# Minibinder changes against a spore coat protein U/FanG domain

The binder covered a patch of strands and loops on a spore coat protein U/FanG domain-containing protein from Erythrobacteraceae. Exposed hydrophobic side chains ran across this surface, with arginines at either end.

Target sequence: MSRGVLVVSFRSGSLLWALGAVCLPAVAHAQATLTPTVEVIDGCTVLTAEMAFDISAGAGAGPVDSTTQIDIECTRLALFRVDMDRGSNANGTQRRMRNGSGDFIPYGIFRNTARTQTWGSGSGNAPLGIAWGRGRGSMTAYGRIASVPANLTPGVYEDIVTVSITF

Starting binder, 87 residues: DPDRRSVRLTIGPYDIVLSIDADDLARVAAAGSGTADVTIDARDRDTGDTATATPPFDVTLLPDGSYRFIPVDDENPTVIDARLTDQ

Computed backbone of the complex, before any changes:
Amino acid sequence: MSRGVLVVSFRSGSLLWALGAVCLPAVAHAQATLTPTVEVIDGCTVLTAEMAFDISAGAGAGPVDSTTQIDIECTRLALFRVDMDRGSNANGTQRRMRNGSGDFIPYGIFRNTARTQTWGSGSGNAPLGIAWGRGRGSMTAYGRIASVPANLTPGVYEDIVTVSITF
Amino acid sequence: DPDRRSVRLTIGPYDIVLSIDADDLARVAAAGSGTADVTIDARDRDTGDTATATPPFDVTLLPDGSYRFIPVDDENPTVIDARLTDQ
Repeated sequence: MSRGVLVVSFRSGSLLWALGAVCLPAVAHAQATLTPTVEVIDGCTVLTAEMAFDISAGAGAGPVDSTTQIDIECTRLALFRVDMDRGSNANGTQRRMRNGSGDFIPYGIFRNTARTQTWGSGSGNAPLGIAWGRGRGSMTAYGRIASVPANLTPGVYEDIVTVSITF
Repeated sequence: DPDRRSVRLTIGPYDIVLSIDADDLARVAAAGSGTADVTIDARDRDTGDTATATPPFDVTLLPDGSYRFIPVDDENPTVIDARLTDQ
């Protein structure tokens, strides 16, 4: 069984510039990284990907959407499925990114542009794809932060999602 | 579709249609062989999930009137011999 890892991150520039500070706000970045696990497989490998969210519009903004490509390489023509777990910071079925202080940003990963079909695991939740030759398999992951939480601590928010390919 | 020729395959839970532009197929037939883009449409019969891709194939007209399809750039590729019909 082939496995990879999706790292998801969030970076907030939440500042509340409000006040004059005139200080430039601290920048936070939201990012998802898909990190494949290399192992002996029947000829398909998933490559590392990252998903980043731009939350420069600040607290309460939303939805904030992102996309990334998940590249699959197979040694020959293949049909495959790509599973994603709930990540390292989920609350039940809700995926979240986390900073070093334990603050969370809820987010979703979806299989479709409209962001109505959650990307999950198993039949009906993991999308089907086709790969051929080297570097010719790809899927798009659609991300959404429904609303940027208020009063976020500046810094890097991340999540790691395990990605598994079956073929 | 009169502009395309196709063959249907069943592999495990998947229904698969290979299709090729009729002009591309005519060119292959006139030359005996050639490279052409072949559309693969797959559907999982159990879930309804679908996938599509249009990779290049080496296509050869065989003496019996069927065609041999070999994906370009595959290591140890699967060879598909098939008769095509209007889609």

The hydrophobic stretch comprised target L77, L79, L128, I130 and W132. Target R81 and S123 lay at one end, and target T75, R76, G133 and R134 at the other. Every structure and outcome here was computed rather than measured.

Each trial was compared with the parent sequence, the best design up to that point, and its changes were kept only if they improved on it. Residues below belong to the binder unless marked as the target's.

## Trial 1: Y14→A/E75→Q

Y14 rested on target L79 and L128, while E75 made a backbone hydrogen bond with target T75 and a salt bridge with target R134. With both changed, predicted affinity fell. A14 only grazed target L79, and Q75 kept just the backbone bond. The bridge from D49 to target R81 also disappeared. Lost hydrophobic cover was a plausible cause, though the charge change could not be separated from it.

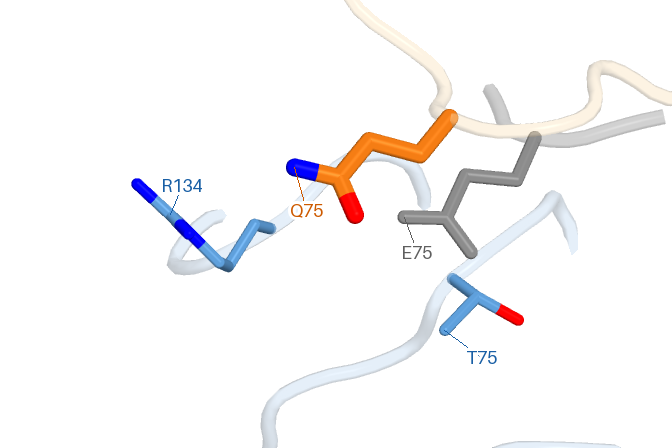
E75→Q beside target T75 and R134, with the old side chain gray, the new one orange and target residues blue. In every panel, a dashed line is a polar contact in that particular model; the text goes by what most predictions agree on, which may be fewer bonds.

## Trial 2: P55→W/D74→P

P55 lay against target W132. D74 touched target R76 and L77 and hydrogen-bonded to the backbone of target L77 and G133. The variant was judged probably a far worse binder, and no reliable bound arrangement emerged. Proline could not supply aspartate's hydrogen bonds and may have distorted the loop, while tryptophan may have crowded its neighbors.

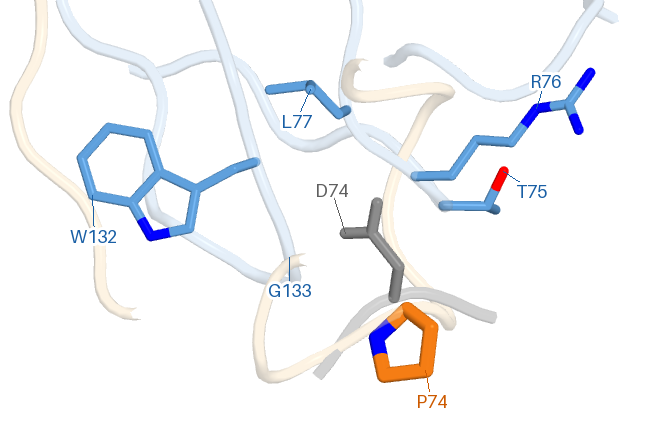
D74→P, laid onto the parent's pose, near target T75, R76, L77, W132 and G133.

## Trial 3: A51→I/A53→S

On one binder strand, A51 met target L128, G129 and I130, and A53 met target I130 and W132. The variant was predicted to be about as able to bind as the parent sequence. I51 kept the same partners, S53 lost target W132, and D49 reached target L128. Either both changes were tolerated or their effects offset each other.

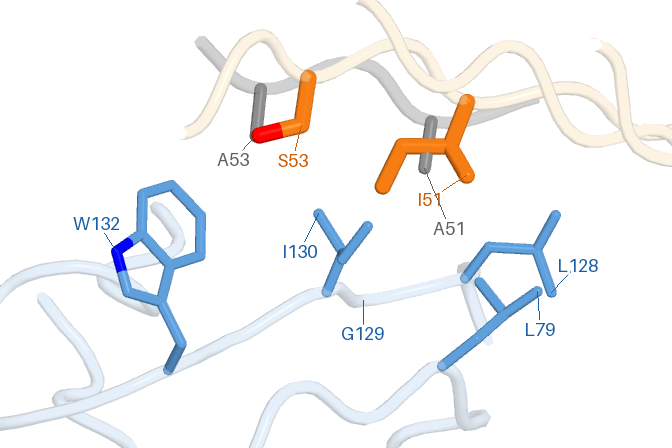
A51→I/A53→S against target L79, L128, G129, I130 and W132.

## Trial 4: I16→L/D74→W

I16 had no stable contact, whereas D74 bonded to the target's loop backbone. The pair was expected to weaken the complex greatly. L16 reached target L79, and W74 spread over target T75–L77 and A131–G133, but the hydrogen bonds from position 74 vanished. So did the bridges from D44 and D49 to target R81 and P71's contact with target L77. The bulky ring may have displaced the binder.

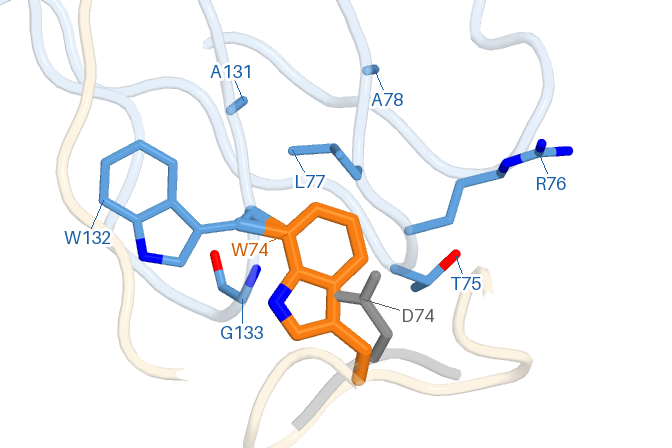
D74→W among target T75, R76, L77, A78, A131, W132 and G133.

## Trial 5: A51→V/P55→A

A51 covered target L128 through I130, and P55 touched target W132. With these changes, computed affinity held about steady. V51 still met target L128 and I130, though not G129, and A55 still met target W132. Modest nonpolar side chains apparently sufficed at both positions.

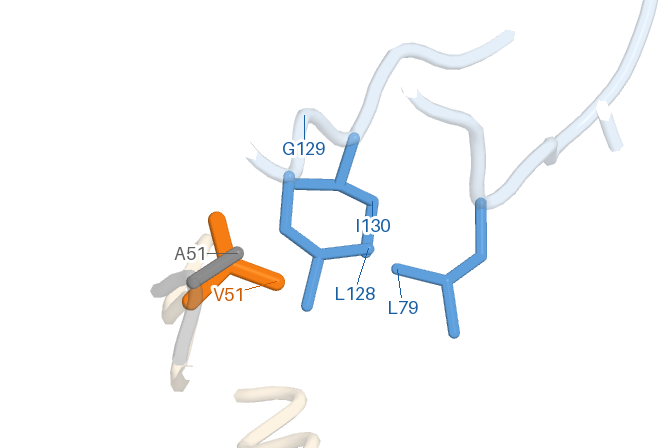
A51→V beside target L79, L128, G129 and I130.

## Trial 6: A42→P/P55→Y

A42 sat in a strand against target L79, and P55 in a loop against target W132. The prediction marked this as probably a worse binder. P42 added target L128 and I130, and Y55 stayed on target W132, so the contacts did not explain the decline. Proline lacks a backbone NH and may have strained the strand.

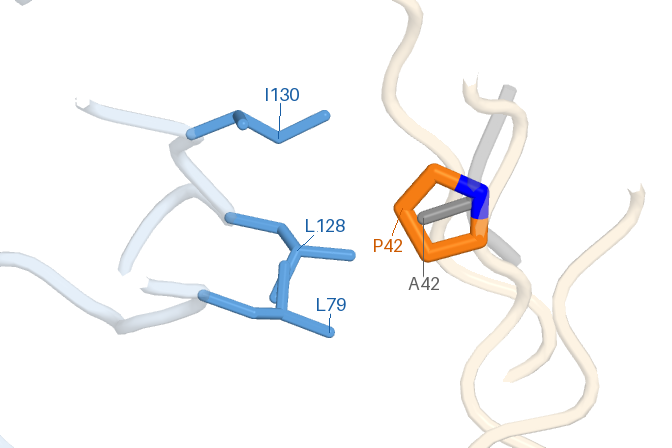
A42→P near target L79, L128 and I130.

## Trial 7: I40→Q/D73→E

I40 packed against target L77 and I130, while D73 only brushed target G133 and R134. The variant was predicted to be far less able to bind, and it could not be placed on the target with confidence. A polar amide between two hydrophobic side chains seemed a likelier cause than a longer acid at the rim.

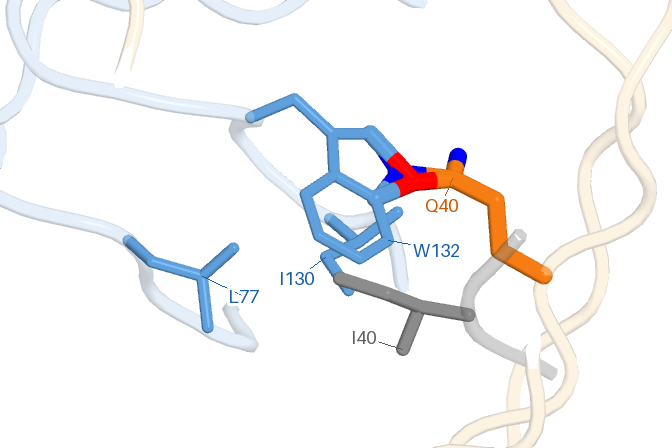
I40→Q with target L77, I130 and W132.

## Trial 8: I40→V/A51→Y

I40 spanned target L77 and I130, and A51 lay close over target L128, G129 and I130. These changes were expected to weaken the complex severely. Again no dependable bound structure was found. Tyrosine may have been too large for the space over the target strand, valine too short to replace isoleucine, or both.

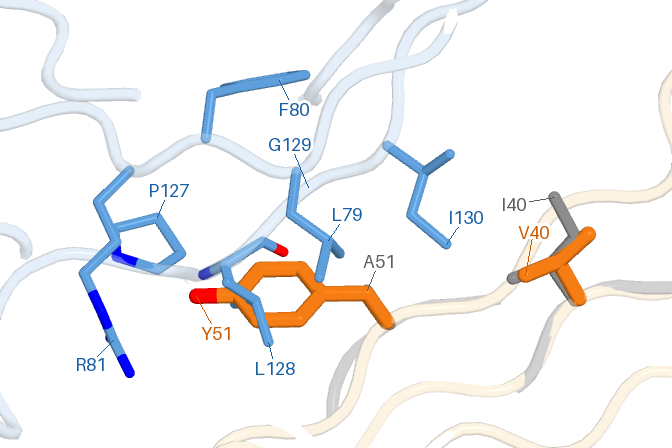
A51→Y/I40→V, laid onto the parent's pose, near target L79, F80, R81 and P127–I130.

## Trial 9: I40→T/A53→R

I40 and A53 shared target I130, and also touched target L77 and W132, respectively. Predicted affinity fell sharply. T40 lost target L77 and scarcely reached target I130. R53 kept alanine's partners and hydrogen-bonded to the backbone of target I130 and S138. I16 gained target L79, and N76 a backbone bond with target T75. These additions probably could not replace isoleucine's hydrophobic packing.

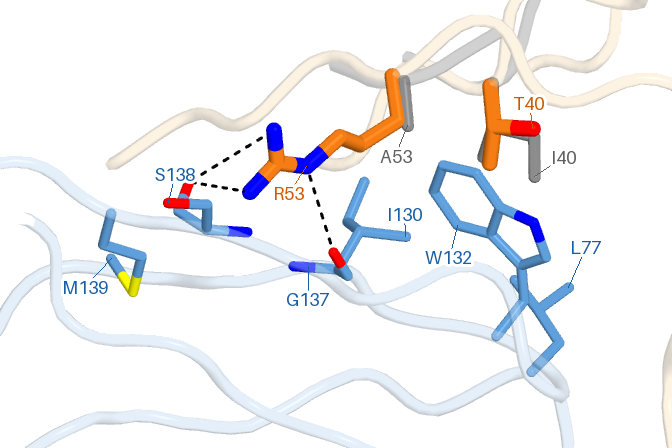
A53→R/I40→T among target L77, I130, W132, G137, S138 and M139.

## Trial 10: D73→G/N76→E

D73 made glancing contact with target G133 and R134, and N76 made a hydrogen bond to target R76 involving the backbone. The model indicated a probably better binder, which became the parent sequence. G73 barely reached target G133. E76 lay against target R76 and formed a backbone bond with target T75, while D49 gained a bond to the backbone of target G124. Glycine may have eased the loop's geometry, and an acid may have suited the nearby arginines, although E76 formed no salt bridge.

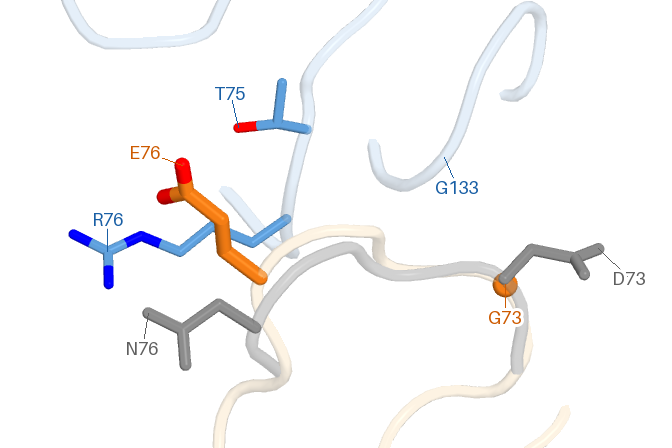
N76→E/D73→G beside target T75, R76 and G133.

## Trial 11: A53→S/E76→K

A53 touched target I130 and W132, and the newly adopted E76 met target T75 and R76. The variant was predicted to be less able to bind. S53 lost target W132, K76 kept the backbone bond but left target R76, and D49 lost its bond to target G124. Since A53→S had been tolerated alongside A51→I, suspicion fell on placing a positive charge beside an arginine.

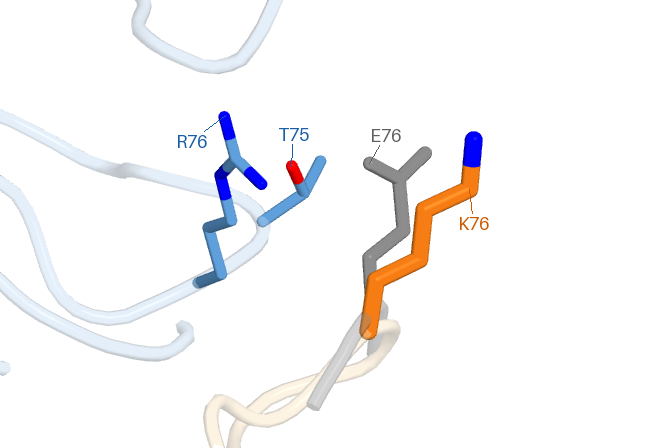
E76→K next to target T75 and R76.

## Trial 12: D44→E/T47→K

D44 formed a salt bridge with target R81, and T47 rested on target S123 and G124. The pair was expected to leave the complex about as strong as before. E44 kept the bridge and added a hydrogen bond to target S123, while K47 retained threonine's partners. D49 lost its bridge to target R81, so the remaining acid at 44 may have been enough.

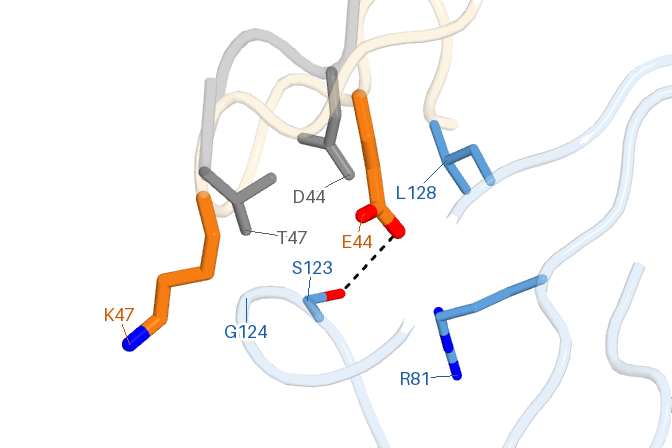
D44→E/T47→K near target R81, S123, G124 and L128.

## Trial 13: D44→N/D74→Q

D44 paired with target R81, and D74 touched target R76 and bonded to the backbone of target L77 and G133. With both acids turned into amides, modelled affinity fell. N44 had no lasting contact, Q74 kept only target R76, and D49's bridge broke too. T78 gained target L77. Losing polar anchors at both ends of the site was the likely cause.

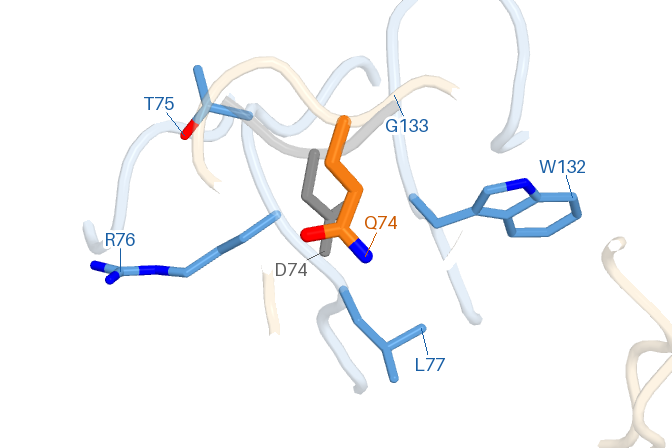
D74→Q among target T75, R76, L77, W132 and G133.

## Trial 14: Y14→W/E75→D

Y14 covered target L79 and L128. In this parent sequence, E75 packed against target T75 and bonded to its backbone. The result was predicted to be a worse binder. W14 added target F80 and D75 bridged to target R134, while D49 lost its bond to target G124. The contacts offered no clear explanation.

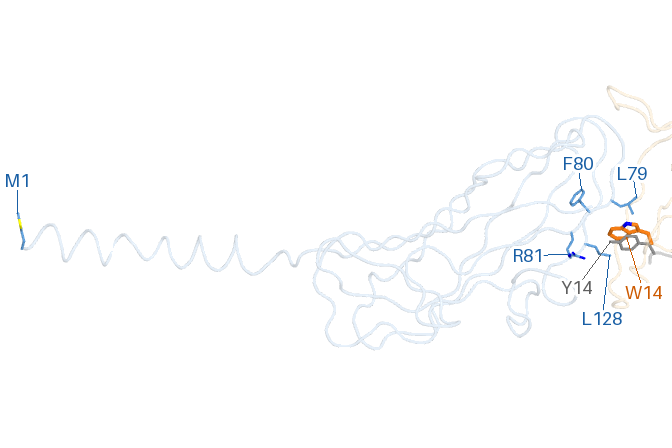
Y14→W near target M1, L79, F80, R81 and L128.

## Trial 15: D74→N/E76→W

D74 bonded to the backbone of target L77 and G133, and E76 to that of target T75. Both touched target R76. In the prediction, the variant was less able to bind. N74 lost the bond to target L77, and W76 lay on target T75 and R76 without a backbone bond. E75 traded packing on target T75 for a bridge to target R134, T47 left target S123, and D49 left target G124. The loop's hydrogen bonds seemingly mattered more than added bulk.

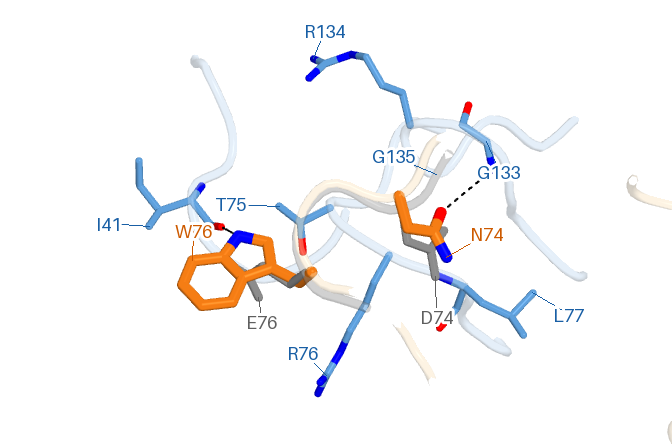
D74→N/E76→W near target I41, T75–L77 and G133–G135.

## Trial 16: A42→L/P55→A

A42 touched target L79, and P55 touched target W132. The changes were expected to weaken the complex. A55 kept its partner, L42 added target L128 and I130, and T78 reached target L77. However, Y14 lost target L79, and both I40 and P71 lost target L77. As P55→A had been tolerated alongside A51→V, leucine probably pushed neighboring residues off the surface.

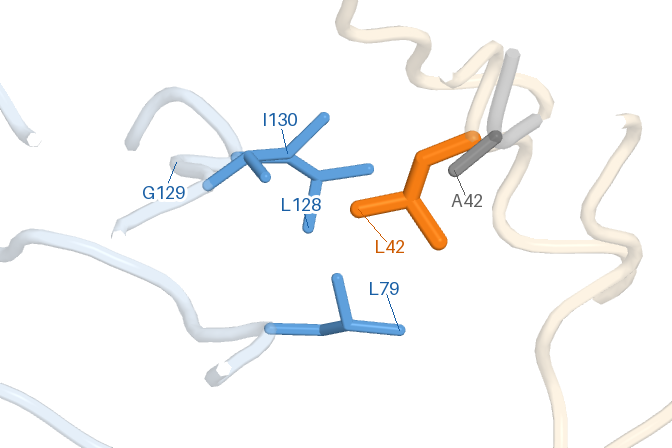
A42→L against target L79, L128, G129 and I130.

## Trial 17: D41→T/R83→T

Neither D41, in a strand, nor R83, in a loop, had a stable target contact. With both changed, predicted affinity rose, and the variant became the parent sequence. Neither threonine gained a contact, D49 lost its bond to target G124, and E76 left target R76. The contacts did not account for the gain. Threonine favors strands, so T41 may have steadied the one carrying I40 and A42.

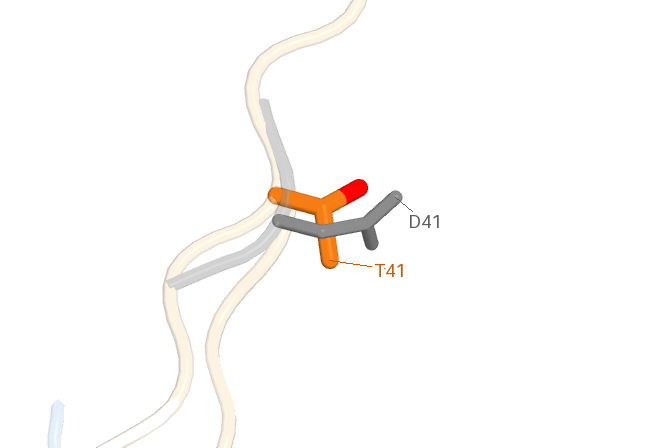
D41→T, with no target residue close enough to be drawn.

## The final design

The best design overall came from trial 17 and carried D41→T/D73→G/N76→E/R83→T. It was predicted to bind better than the starting design, with a confidently modelled interface.

Final sequence: DPDRRSVRLTIGPYDIVLSIDADDLARVAAAGSGTADVTITARDRDTGDTATATPPFDVTLLPDGSYRFIPVGDEEPTVIDATLTDQ

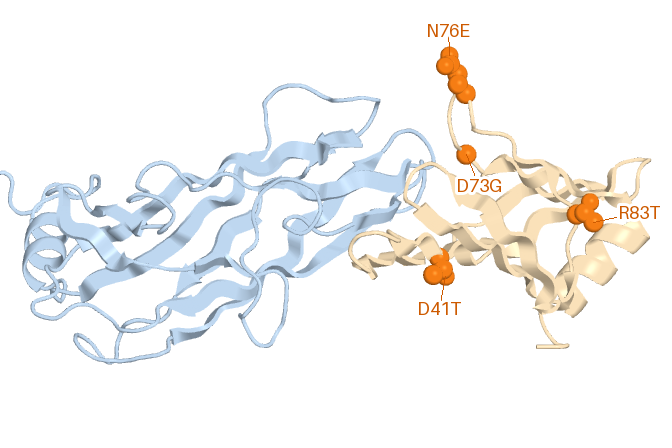
The final complex, with the target pale blue, the binder pale orange and side chains differing from the start as orange spheres.

## What the predictions favor

Changes always came in pairs, so preferences at single positions remained inferences. Over the target's hydrophobic stretch, the predictions favored I40 on target L77 and I130, Y14 on target L79 and L128, and alanine at 42. Every variant replacing I40 was predicted to bind far worse. Position 51 accepted alanine, valine or isoleucine. A53, P55 and P56 covered target W132, and P71 met target L77.

At one end, the predictions favored an acid at 44, either aspartate or glutamate, facing target R81 with support from D49. At the other, they favored D74 bonding to the backbone of target L77 and G133, and E75 pairing its backbone with target T75. Glycine at 73 with glutamate at 76 helped, as did threonines at 41 and 83, away from the contacts.

The predictions argued against shorter or polar residues at 40, proline or leucine at 42, any tested replacement of D74, lysine at 76, and new aromatic bulk at 14, 51, 55 or 76. Extra contacts repeatedly accompanied weaker predicted binding, so the models favored preserving the close hydrophobic fit and its polar anchors over enlarging side chains.